Designing a nanobody against a Streptomyces acyl-CoA thioesterase

Target, a Streptomyces acyl-CoA thioesterase: MNAFLHGVTVRWSDMNAYAIVGDAAIASYIEEACGALVMKLAHHAIPSSGPTPRLAYLTLRQHIDYHRPLHWQAEPLIISLRVLRIRPSAVELHALVDCADTPFAEAHVLSACWNTTRRRPHLIDSAQRAVLTDYLTHRGGTPLSQGSISTLHVTMTSPETHTPTSHPQNREPKDPGKSGAAAAIRSGDPF

Starting nanobody, numbered sequentially: QVQLVESGGGLVQPGGSLRLSCAASGIDFSNSAVGWYRQAPGKQRELVARSFSSGQTFYADSVKGRFTISRDNDKSTVYLQMNSLKPEDTAVYYCNIRTYNPYRGPGTSSWGQGTQVTVSS

All structures and changes in binding described here are computed, and none was confirmed by measurement.

Q: What does R98V do in the nanobody's CDR3 loop?

A: The modelled interaction gets stronger. Arg98 lay against target Ile78 and formed salt bridges with target Asp98 and Asp101; valine keeps only Ile78. A compact nonpolar group may suit this spot better than a long charged one, although the pose also shifts, which clouds the cause. This design becomes the parent sequence.

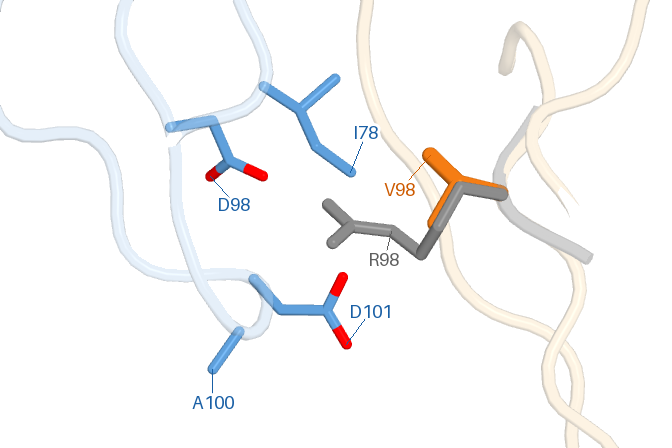
R98V near target Ile78, Asp98 and Asp101, with the old side chain gray, the new one orange and target residues blue. Each close-up shows one of several predicted models, with close polar atoms joined by dashes; the discussion ignores those that don't recur across predictions.

Q: What follows from Y100F, also in CDR3?

A: Predicted binding is unchanged. Tyr100 rests on target Met1 and Arg82, and phenylalanine keeps both while adding Ala3. The hydroxyl seems dispensable in this pose. The parent sequence keeps tyrosine.

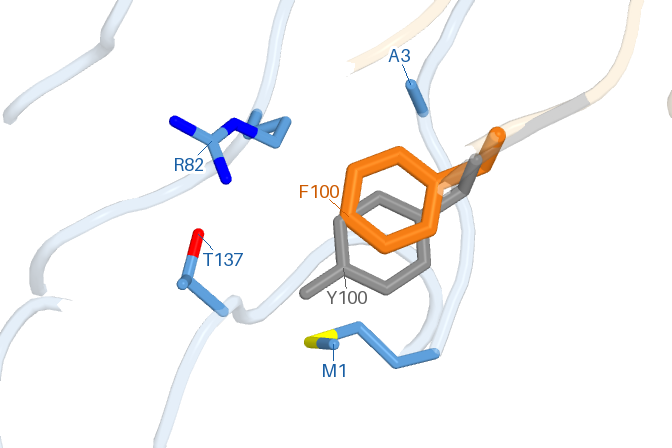
Y100F with target Met1, Ala3 and Arg82.

Q: How does T108Q fare, farther along CDR3?

A: The calculation has no preference. Threonine and the longer glutamine both merely graze target Asp101, so little is at stake. Thr108 stays.

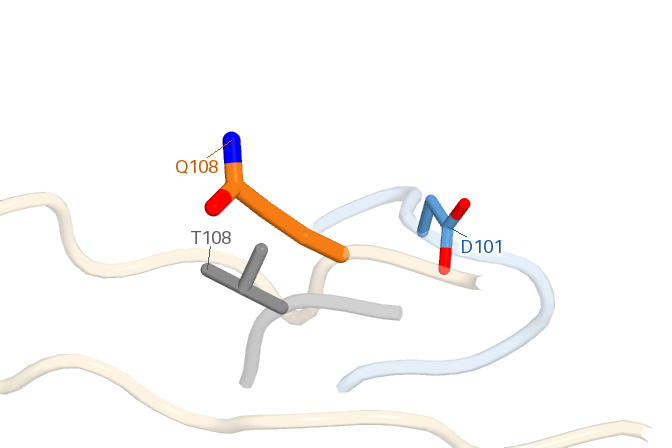
T108Q beside target Asp101.

Q: What happens with P102D in CDR3?

A: It outperforms the parent sequence in silico. Proline only brushed target Met1, and aspartate only brushes target Arg82. Elsewhere, the binder's Ser53 and Ser54 gain hydrogen bonds to the target's Leu5 backbone, while its Ser109 loses those to target Asp101. Removing proline's rigid ring may let the nanobody settle differently. The parent sequence is now R98V/P102D.

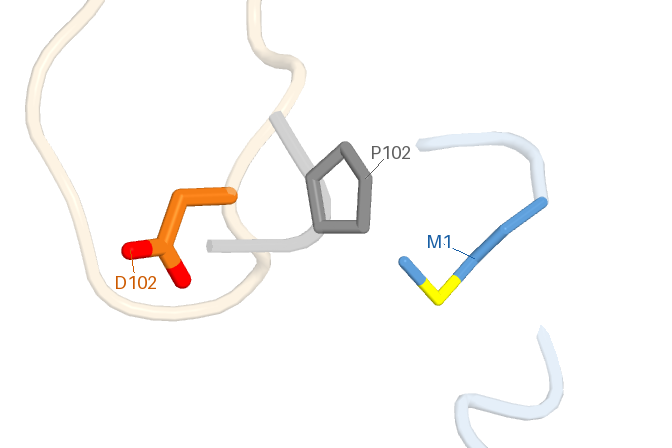
P102D near target Met1.

Q: What does tryptophan do at binder position 98, as V98W?

A: This design is predicted to bind worse. Tryptophan reaches beyond target Ile78 to Leu5, Ser80 and Asp98, but the binder's Ser53 and Ser54 lose their hydrogen bonds to the Leu5 backbone. The bulky ring probably nudges CDR2 off that target strand. Valine is retained.

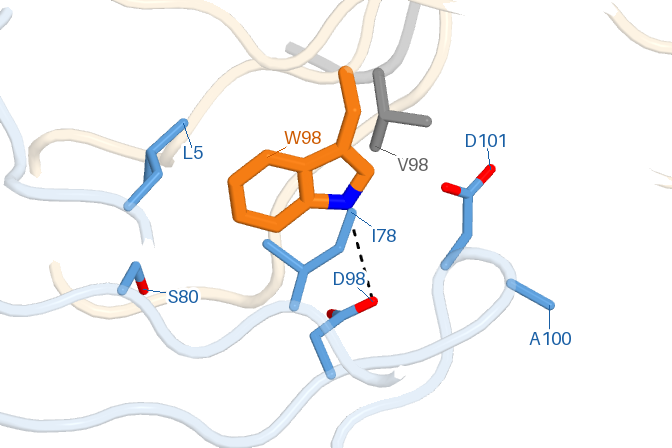
V98W among target Leu5, Ile78, Ser80 and Asp98.

Q: How does R104F in CDR3 compare?

A: Predicted binding stays level. Phenylalanine preserves arginine's contact with target His94 and adds Leu84, while the binder's Tyr103 moves a backbone hydrogen bond from target His94 to Arg82. The extra nonpolar contact brings no evident gain, and Arg104 remains.

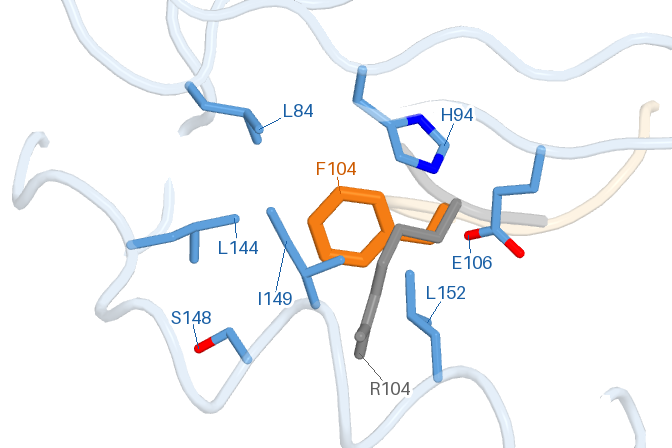
R104F with target Leu84, His94 and Glu106.

Q: What comes of Y100R in CDR3?

A: The calculation disfavors it. In the current parent sequence, Tyr100 lies across target Leu5, Ile78, Ser80 and Asp98 and hydrogen-bonds to Asp98. Arginine makes a salt bridge to Asp98 and a hydrogen bond to Ser80, but abandons Leu5 and Ile78. Charge pairing apparently cannot replace a ring on this partly nonpolar surface, so tyrosine stays.

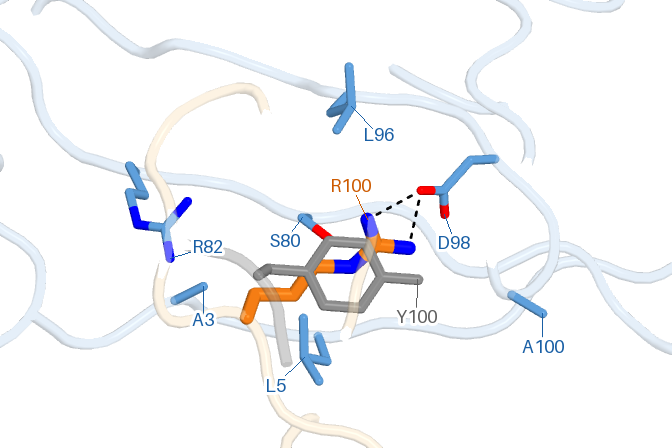
Y100R with target Leu5, Ser80, Arg82 and Asp98.

Q: What is the effect of F52Y in CDR2?

A: The modelled interaction is about as strong as before. Phe52 covers target Leu5, His6, Gly7, Pro76 and Ile78; tyrosine loses the last two. The binder's Arg50 gains a salt bridge to target Glu75, which may compensate. Phe52 is kept.

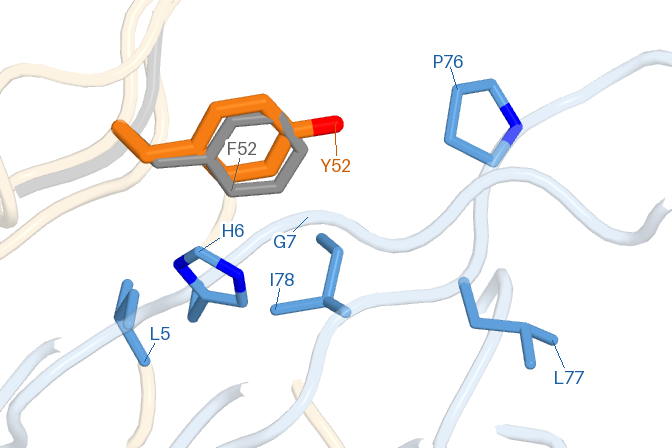
F52Y against target Leu5, His6, Gly7, Pro76 and Ile78.

Q: And methionine at binder position 104, as R104M?

A: It performs like the parent sequence in silico. As phenylalanine did, methionine touches target Leu84 as well as His94, and the binder's Tyr103 loses its hydrogen bond to His94. Charge seems unnecessary here, but the mutation is not adopted.

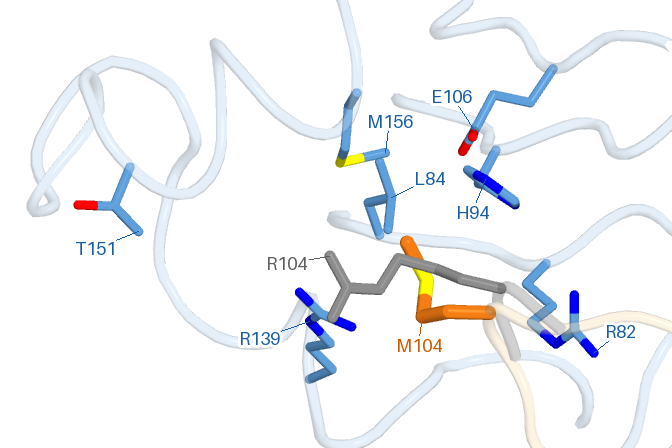
R104M near target Leu84 and His94.

Q: How does F58M in CDR2 turn out?

A: Predicted binding hardly moves. Flexible methionine keeps the ring's contact with target Pro76 and extends to Gly7 and Val8. Binder hydrogen bonds are lost at target Leu5 and gained at Arg82, perhaps an even trade. Phe58 stays.

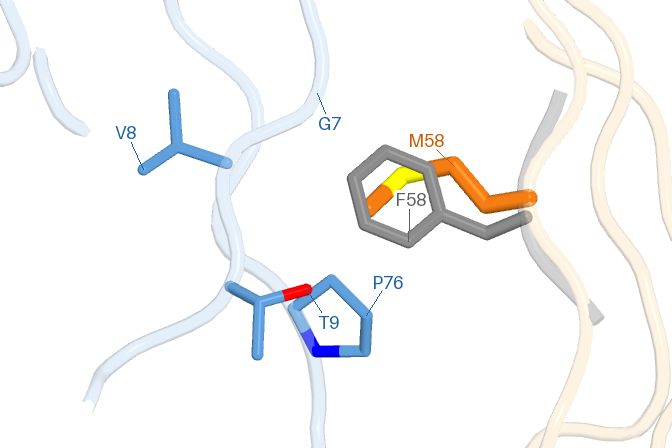
F58M with target Gly7, Val8 and Pro76.

Q: What does S53T change in CDR2?

A: Predicted binding is improved. Serine hydrogen-bonded to the target's Leu5 backbone. Threonine keeps that bond, adds one to the Ala3 backbone, pairs its own backbone with Leu5 and nestles against that residue. Its extra methyl group and preference for extended conformations plausibly suit a strand edge. The parent sequence becomes S53T/R98V/P102D.

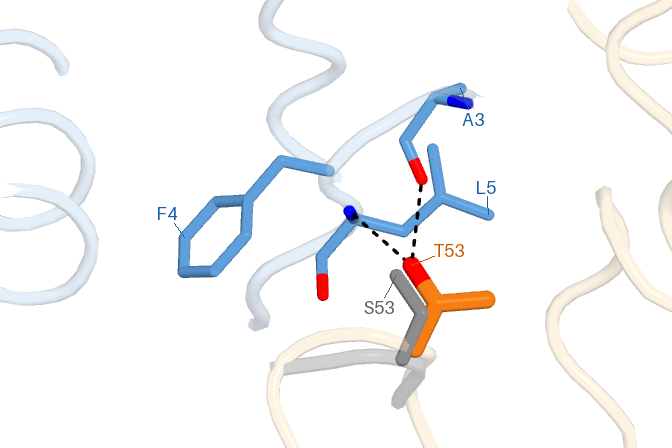
S53T alongside target Ala3, Phe4 and Leu5.

Q: How does F52Y behave with Thr53 next to it?

A: Again the calculation rates the two alike. The ring gives up target Pro76 and Ile78, while the binder's Arg50 picks up target Glu75 and Ile78. The hydroxyl offers no apparent benefit, and phenylalanine remains.

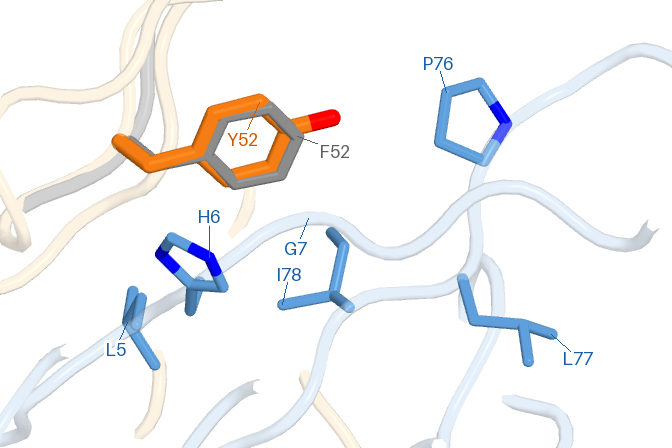
F52Y in the Thr53 background, with target Leu5, His6, Gly7, Pro76 and Ile78.

Q: What about S30D in CDR1?

A: Predicted binding is unaffected. Serine scarcely reaches target Asn2, and aspartate finds no lasting partner for its charge. Ser30 is retained.

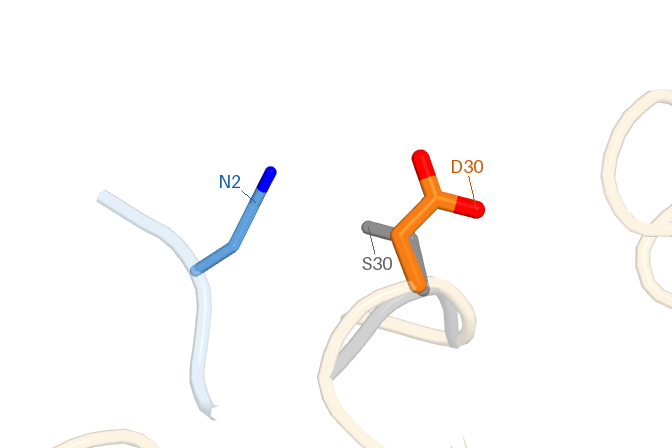
S30D near target Asn2.

Q: Where does Y100H in CDR3 leave the design?

A: It is predicted to bind about equally well. Histidine loses target Ile78 but still lies on Leu5 and Ser80 and keeps the hydrogen bonds to Asp98 and Arg82. Taken with phenylalanine and arginine, this suggests that a flat ring matters more than which ring it is. Tyr100 stays.

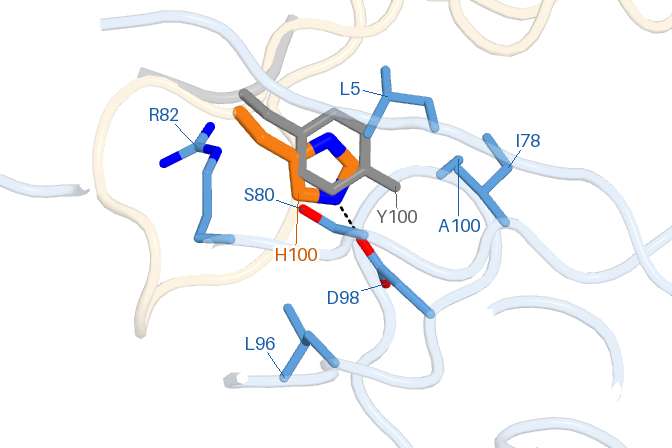
Y100H among target Leu5, Ile78, Ser80, Arg82 and Asp98.

Q: What results from G107R in CDR3?

A: It ties with the parent sequence in silico. Glycine's backbone hydrogen-bonded to target Asp98. Arginine forms a salt bridge there and reaches target Pro103, Ser150 and His153. However, the pose shifts and neighboring binder residues lose contacts, possibly cancelling the gains. Glycine is kept.

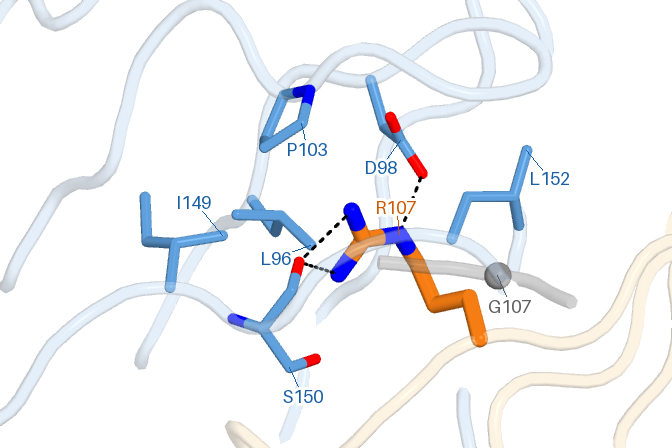
G107R with target Asp98, Pro103 and Ser150, the old binder laid onto the new pose.

Q: What does D102N do in CDR3?

A: Predicted binding holds steady. In this parent sequence, the backbone of Asp102 hydrogen-bonds to target Arg82, which asparagine only skims. The earlier gain therefore probably owed more to removing proline than to adding charge. Asp102 remains.

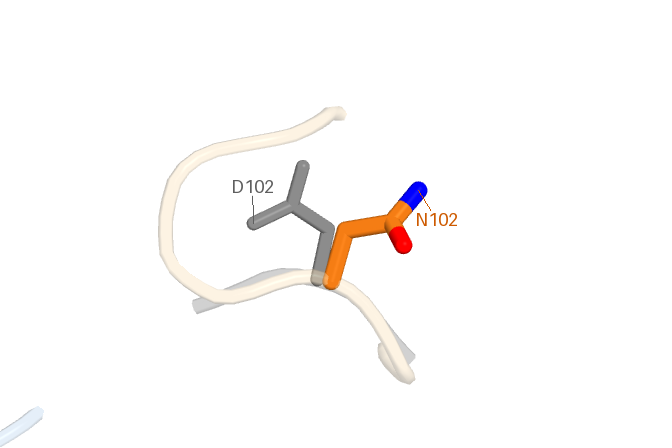
D102N, with no target residue close enough to be drawn.

Q: How does histidine fare at binder position 104, as R104H?

A: The modelled interaction is much the same. Arg104 now touches target His94 and forms a salt bridge with Glu106; histidine makes just a hydrogen bond to Glu106. The position seems tolerant of varied chemistry, and arginine stays.

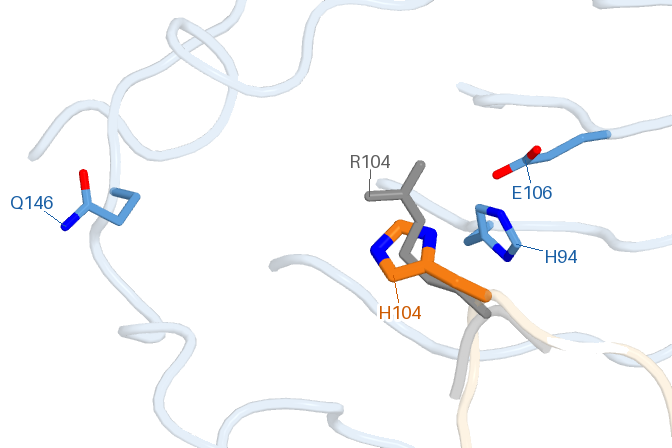
R104H with target His94 and Glu106.

Q: What happens with S30T in CDR1?

A: The calculation favors neither residue. Threonine loses serine's faint touch on target Asn2 and makes no stable contact, consistent with a position at the fringe of the interface. It is not carried forward.

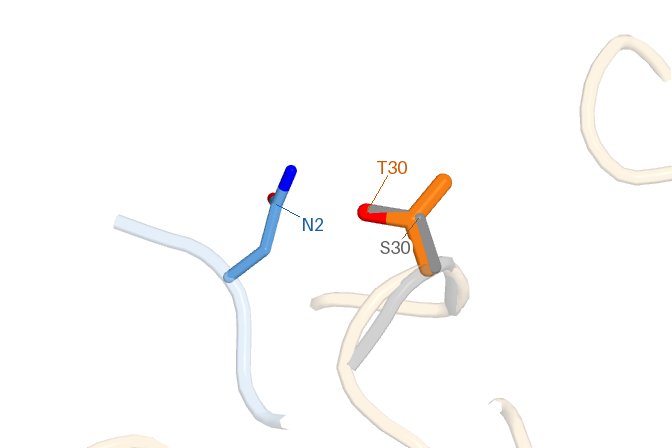
S30T near target Asn2.

The best design overall is S53T/R98V/P102D. It is predicted to bind far better than the starting nanobody, and its interface is modelled with confidence.

Final sequence: QVQLVESGGGLVQPGGSLRLSCAASGIDFSNSAVGWYRQAPGKQRELVARSFTSGQTFYADSVKGRFTISRDNDKSTVYLQMNSLKPEDTAVYYCNIVTYNDYRGPGTSSWGQGTQVTVSS

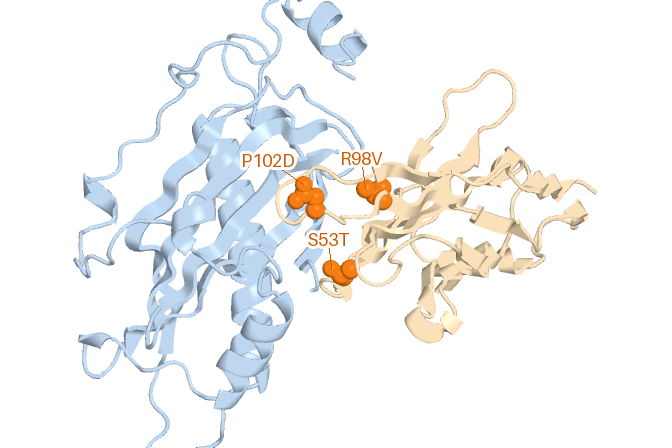
The final complex, with the target pale blue, the binder pale orange and the side chains that differ from the start as orange spheres.

Against this target, the predictions favor a binder that hydrogen-bonds along the backbone around target Leu5 and covers the nonpolar surface of Leu5, Pro76 and Ile78. In CDR2, that means threonine at 53, supported by Ser54 and Gln56, with an aromatic ring at 52 and a nonpolar side chain at 58. The binder's framework residues Tyr37 and Leu47 also meet target Glu75, though neither was varied.

In CDR3, the predictions favor compact valine at binder position 98 against target Ile78, a ring at 100 over target Leu5 and Ser80, and aspartate or asparagine rather than proline at 102, near target Arg82. Binder positions 30, 104, 107 and 108 accept the replacements tried without predicted gain. The calculation disfavors bulky arginine or tryptophan at 98 and arginine at 100: at these positions, fit appears to count for more than added salt bridges or wider contact.